Mutating a minibinder against a DUF192 domain-containing protein

The target, a DUF192 domain-containing protein from Comamonadaceae: MHRIDAQVAADPVQRELGLMYRRYMPKNEGMLFVFERPTIQCFWMRNTVLPLTVAFVAEDGTIVQFADMEPLSNRSHCSRVAVRYVLEMHQGWFAQRGIREGMRIHGGPFDP

The starting design, a 64-residue minibinder: MEEFPFSGPNEEDKKLFLKNLKEIAEYGKENKPKEDYEYLISMIKKMVEKGLFYYLRLGIEPPQ

The site has two main parts. A binder strand, Tyr54 to Ile60, pairs backbone to backbone with the target strand running from His2 to Val8. The binder's first two helices lie against a second patch, which includes target Val13, Glu16, Leu17 and Tyr21. All structures and outcomes here are computed predictions, untested by experiment.

Each variant adds one mutation to the incumbent, the best design so far, and is compared with it. Mutations always refer to the binder.

What does I60V do to the predicted strength of the complex?

Result: Nothing notable. Binder Ile60 rests against target Ile4, Phe94, Ile99 and Ile105. The shorter valine gives up Ile4 and Phe94 but keeps the others, along with the backbone hydrogen bond to target His2, and that appears to suffice. The starting design remains the incumbent.

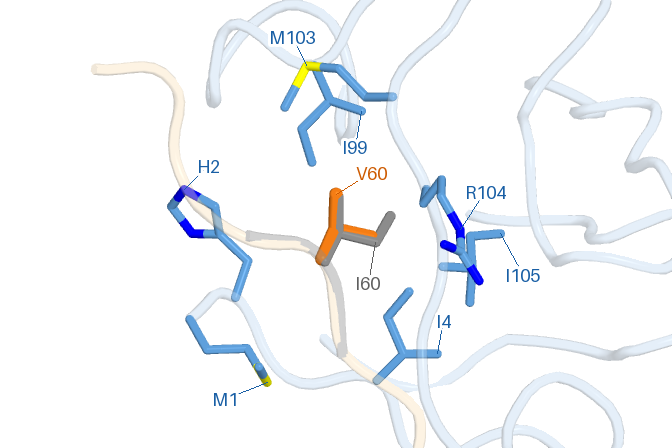
I60V near target His2, Ile4, Ile99 and Ile105, with the old side chain gray, the new one orange and target residues blue. Each close-up shows one of several predicted models, with close polar atoms joined by dashes; some don't hold up in repeat predictions, and the text doesn't count them.

What is the predicted effect of I60Q on binding?

Result: Negative. The variant cannot be placed reliably on the target, so its contacts are unknown. Glutamine's polar amide probably suits the hydrophobic surroundings of binder Ile60 poorly, and isoleucine stays.

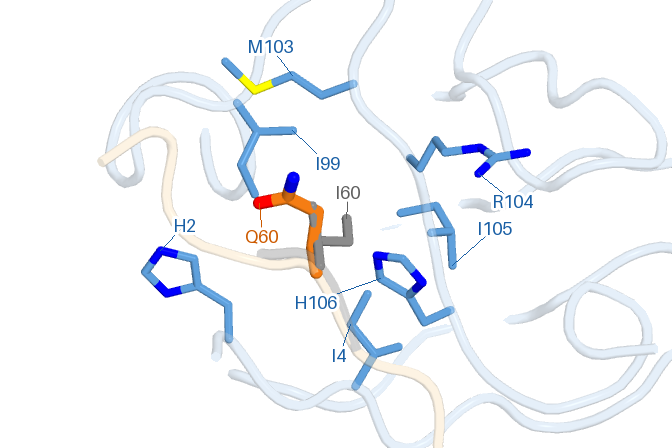
I60Q near target Ile4, Ile99 and Ile105.

With P63D, would you expect a stronger or a weaker binder?

Result: Neither; the prediction is comparable to before. Binder Pro63, in the tail beyond the strand, only grazes target Arg97, Gly98 and Met103. Aspartate forms a salt bridge with target Arg100, while binder Phe4 loses contact with target Val8. The mutation is not kept.

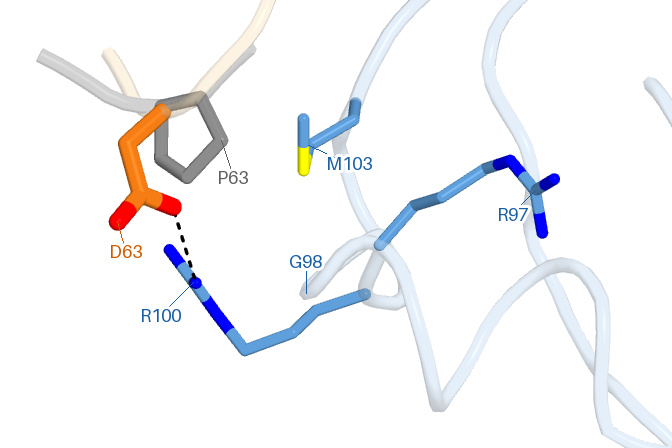
P63D beside target Arg97, Gly98, Arg100 and Met103.

How would you describe the impact of Y54K on modelled binding?

Result: Negative. Binder Tyr54 begins the strand, hydrogen-bonding to target Val8 through the backbone and also packing against it. With lysine, no dependable arrangement of the complex emerges. A flexible, charged side chain may cover valine less well than an aromatic ring does, and tyrosine is retained.

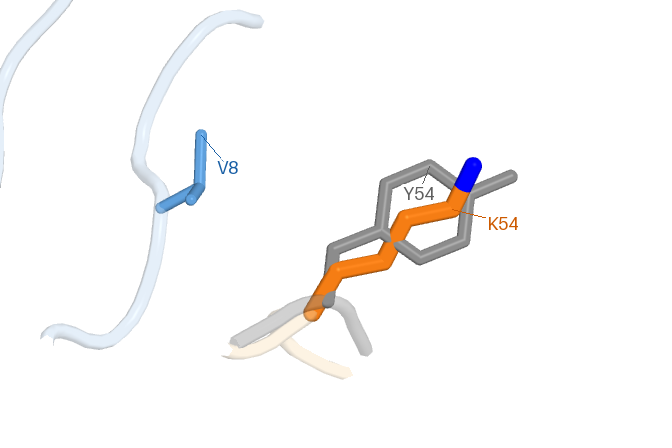
Y54K beside target Val8.

Does M47I make this a better or a worse binder in the prediction?

Result: A better binder. In the binder's second helix, methionine and isoleucine both touch target Val13, Gln14 and Leu17, while binder Phe4 loses target Val8 and Pro109. The contacts do not explain the gain, though a less flexible hydrophobic side chain may help. M47I joins the incumbent.

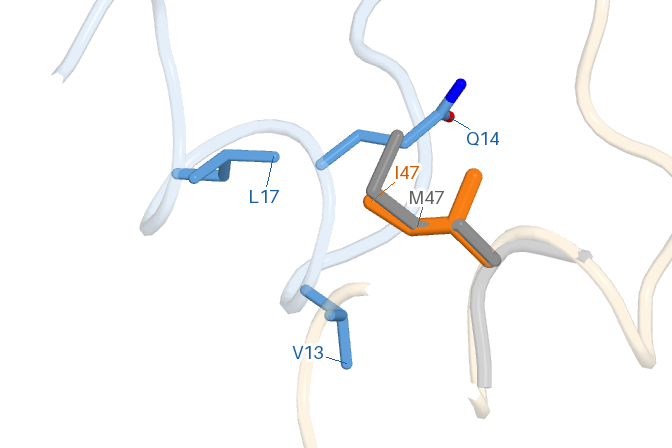
M47I with target Val13, Gln14 and Leu17.

Is L40F expected to enhance or reduce affinity?

Result: Expected to reduce it. Binder Leu40, in the second helix, lies against target Tyr21. Phenylalanine also reaches target Leu17, but binder Met43 loses its own contact there, which suggests crowding. Although binder Phe4 regains target Pro109, leucine stays.

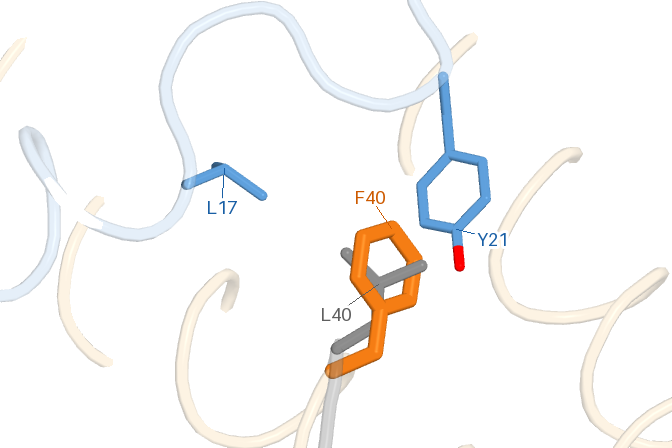
L40F with target Leu17 and Tyr21.

What does L58Y do to the computed strength of the complex?

Result: Weakens it greatly. Binder Leu58 pairs its backbone with target Ile4 and nestles among target Ala6, Ile105 and Gly107. The tyrosine variant has no trustworthy placement. The likely inference is that this space cannot take a large ring with a polar tip. Leucine is kept.

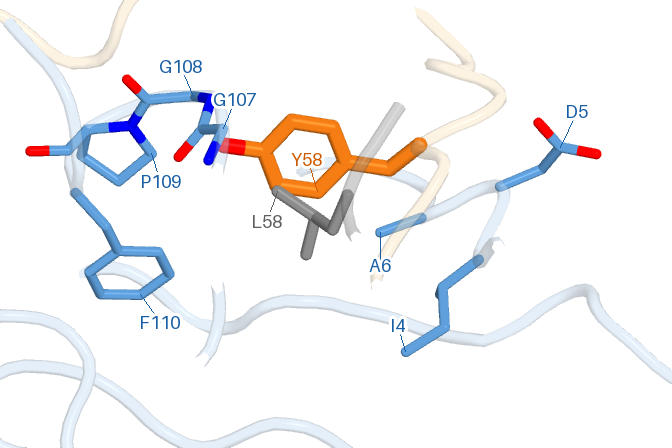
L58Y laid onto the incumbent's pose, near target Ile4, Ala6 and Gly107.

How is Y55T predicted to affect binding?

Result: Neutral. On the binder strand, Tyr55 lies against target Ala6, Gln7 and Glu29, whereas threonine merely brushes target Ala6, Gln7 and Val8. Binder Pro5 picks up target Pro109. The ring seems dispensable here, but the incumbent is unchanged.

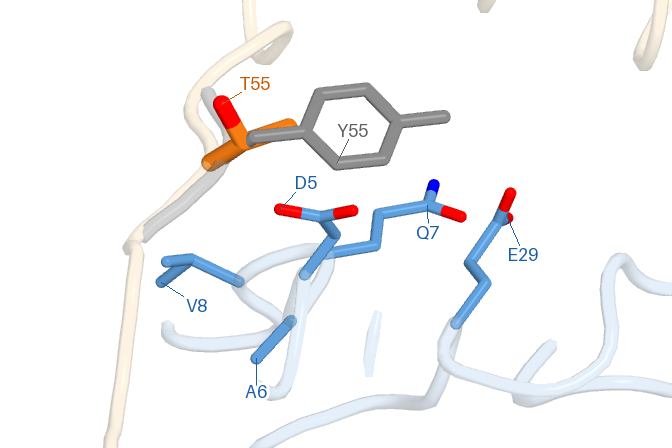
Y55T near target Ala6, Gln7, Val8 and Glu29.

If K32L is made, is the modelled binder stronger or weaker?

Result: Stronger. Binder Lys32, in the loop between the helices, touches target Tyr21 and hydrogen-bonds to target Asn47. Leucine keeps only the Tyr21 contact, and binder Tyr55 gains a hydrogen bond to target Glu29. An uncharged aliphatic side chain may be a better neighbour for the Tyr21 ring. K32L is carried forward with M47I.

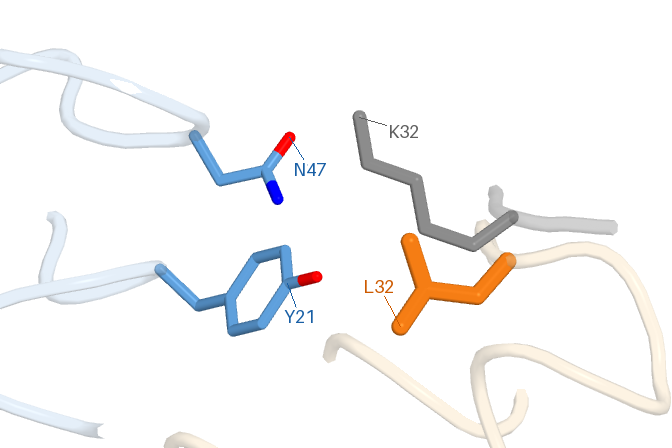
K32L with target Tyr21 and Asn47.

What impact is E61S predicted to have on binding?

Result: Negligible. Binder Glu61, just past the strand, leans on target Met1. Serine makes only glancing contact there and with target Met103, Arg104 and His106, so the glutamate's packing probably contributes little. The incumbent stands.

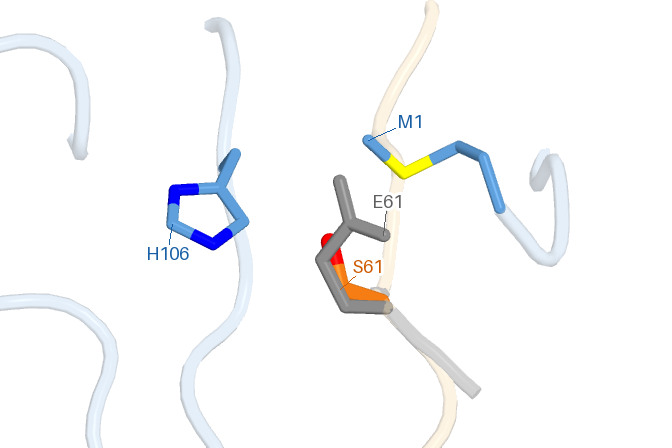
E61S beside target Met1 and His106.

Would you expect L32F to give a better or a worse binder?

Result: A worse binder, by prediction. Phenylalanine still meets target Tyr21, as leucine does, but binder Tyr27 loses its contact with that ring, and binder Lys50 no longer packs against target Asp11. The added bulk may push a neighbour off Tyr21. Leucine remains.

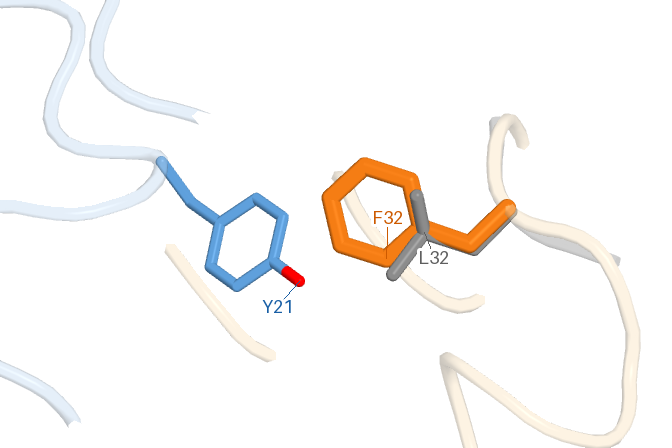
L32F beside target Tyr21.

Is M43K expected to raise or lower affinity?

Result: Expected to lower it. From the second helix, binder Met43 covers target Val13, Glu16 and Leu17. Lysine keeps Val13 and forms a salt bridge with Glu16 but loses Leu17, and binder Lys50 stops packing against target Asp11. The new charge pair apparently cannot repay the lost hydrophobic contact, and methionine stays.

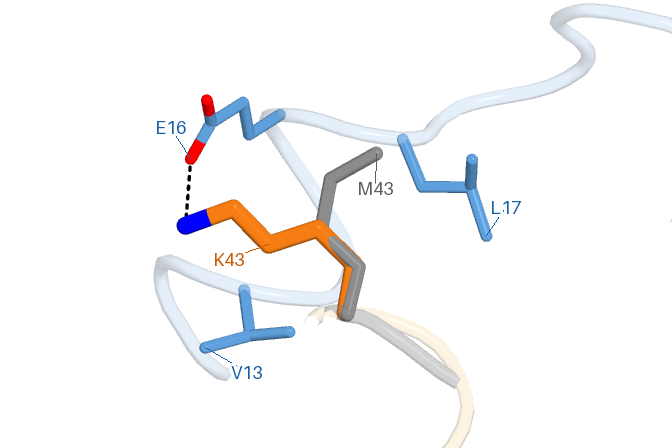
M43K with target Val13, Glu16 and Leu17.

What does I60M do to the modelled strength of the complex?

Result: Nothing notable. Methionine keeps the backbone bond to target His2 and the contacts with target Phe94, Ile99 and Ile105, trading Ile4 for Ile63, Met103 and Arg104. Binder Pro63 gains target Met103, while binder Lys50 loses its packing with target Asp11. The position seems tolerant of different nonpolar shapes, and isoleucine is retained.

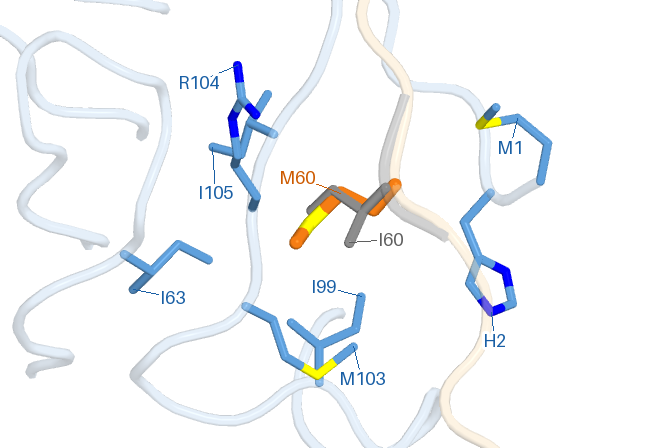
I60M among target Ile63, Ile99, Met103, Arg104 and Ile105.

What is the computed effect of E61K on binding?

Result: Neutral. Lysine rests on target Met1 as glutamate does, and binder Pro63 gains contact with target Met103. Since reversing the charge changes so little, electrostatics probably matter little at this position. The mutation is not adopted.

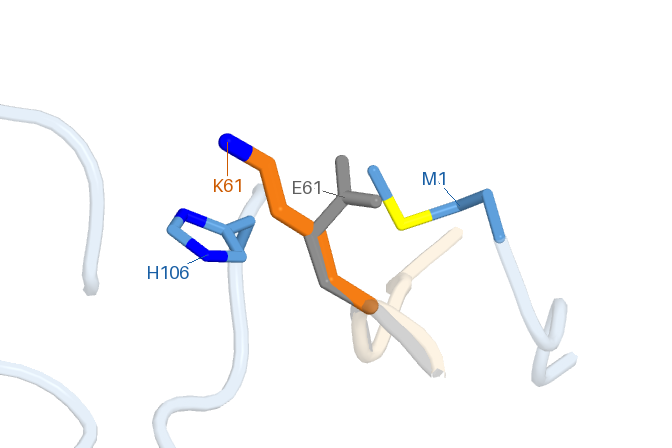
E61K beside target Met1 and His106.

With L40W, would you predict a stronger or a weaker binder?

Result: Weaker. Tryptophan adds target Leu17 to leucine's contact with target Tyr21. Binder Asp36 now reaches Tyr21, but binder Ile24 and Tyr27 both lose it. As with phenylalanine here, a large ring seems to gain contact at its neighbours' expense. The incumbent keeps Leu40.

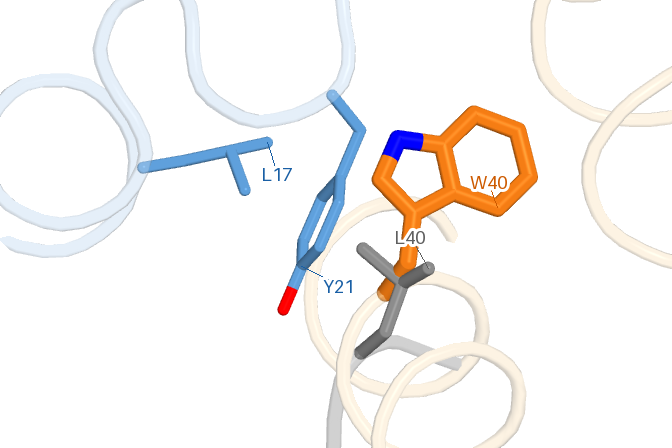
L40W with target Leu17 and Tyr21.

How would you describe the predicted impact of L52V on binding?

Result: Negligible. Binder Leu52, in the loop before the strand, hydrogen-bonds to target Gln14 through its backbone. Valine preserves that bond, which may explain the tolerance, and binder Tyr55 adds a hydrogen bond to target Gln7. The incumbent is unchanged.

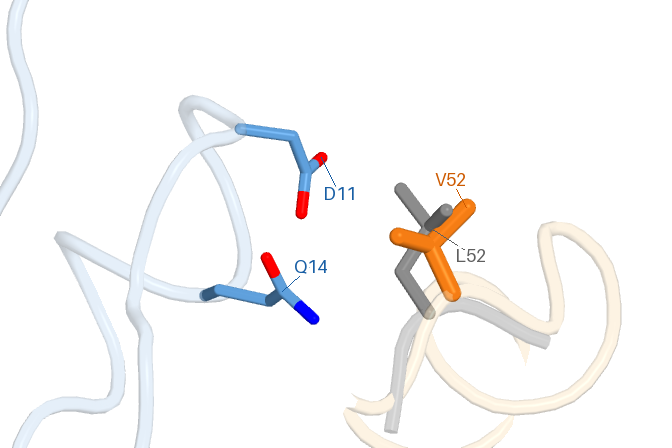
L52V near target Asp11 and Gln14.

Is F17A predicted to make a better or a worse binder?

Result: A better binder. Binder Phe17, in the first helix, sits against target Gln7, which alanine scarcely reaches. Also lost are the packing of binder Ile47 with target Val13, that of binder Lys50 with target Asp11, and the hydrogen bond from binder Tyr55 to target Glu29. These losses do not account for the gain; perhaps removing the ring relieves strain. F17A enters the incumbent.

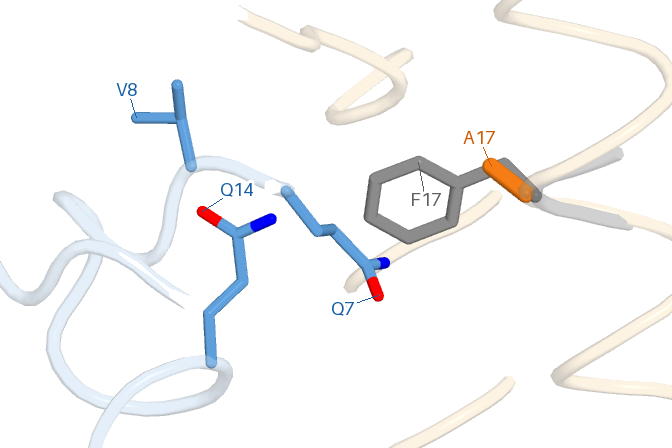
F17A near target Gln7, Val8 and Gln14.

Is P63Q expected to enhance or reduce affinity?

Result: Expected to do neither. In the incumbent, Pro63 touches target Gly98. Glutamine meets target Met103 instead, and binder Ile60 gains that contact too. As with aspartate, rearranging the tail appears to matter little, and proline stays.

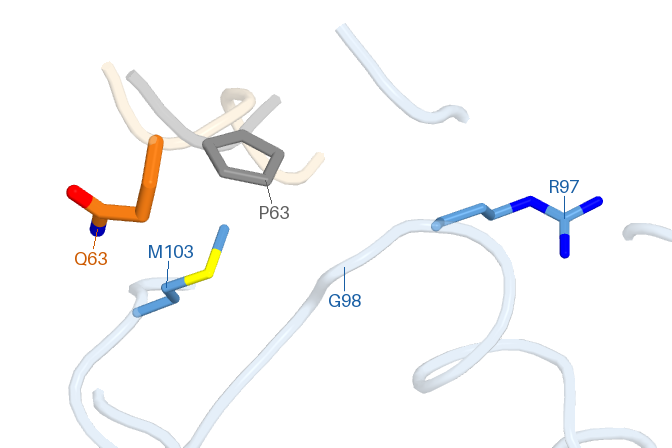
P63Q beside target Arg97, Gly98 and Met103.

With F17A now present, what does E61S do to the predicted strength of the complex?

Result: Nothing notable. Serine again exchanges glutamate's packing against target Met1 for faint contacts in the same area, and binder Ile47 recovers target Val13. The position looks just as permissive in this background, and the mutation is not kept.

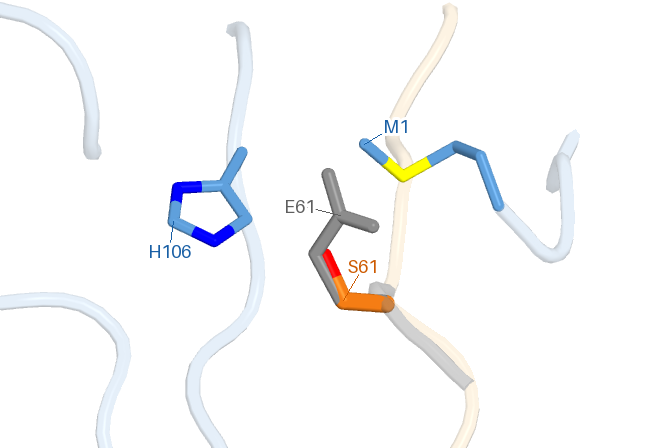
E61S with target Met1 and His106.

The best design overall carries F17A, K32L and M47I. It ranks far above the start, and its interface is predicted with confidence.

Its sequence: MEEFPFSGPNEEDKKLALKNLKEIAEYGKENLPKEDYEYLISMIKKIVEKGLFYYLRLGIEPPQ

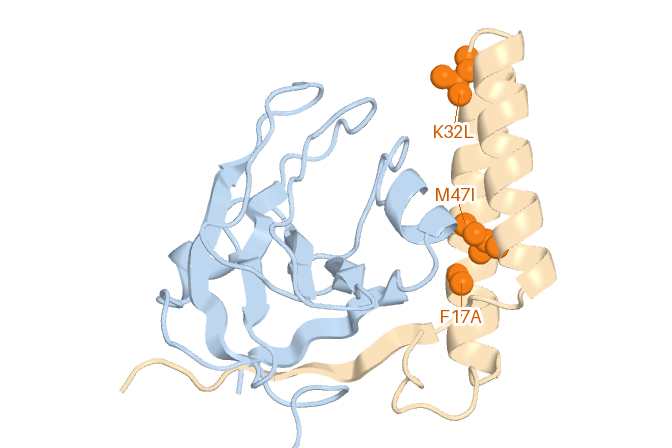
The whole final complex, with the target pale blue, the binder pale orange and the side chains changed by F17A, K32L and M47I as orange spheres.

Against this target, the predictions favor a binder strand whose backbone pairs with target His2, Ile4, Ala6 and Val8, supported by well-fitted hydrophobic side chains. Binder position 58 prefers leucine, and tyrosine there gives the largest predicted setback. Position 54 prefers tyrosine to lysine. Position 60 accepts isoleucine, valine or methionine, but fares worse with polar glutamine.

Around target Val13, Leu17 and Tyr21, the predictions favor medium-sized nonpolar side chains on the binder: leucine at 32 and 40, methionine at 43 and isoleucine at 47. Aromatic rings at 32 or 40 are disfavored, apparently because they displace neighbours. Lysine trails leucine at 32 and methionine at 43, even though it makes a hydrogen bond or a salt bridge. At binder position 17, near target Gln7, small alanine is preferred to phenylalanine.

Binder positions 52, 55, 61 and 63 tolerate the substitutions tried, without benefiting from them. Overall, the predictions favor keeping the strand paired, matching side-chain size to the available space, and avoiding charge or excess bulk at the hydrophobic contacts.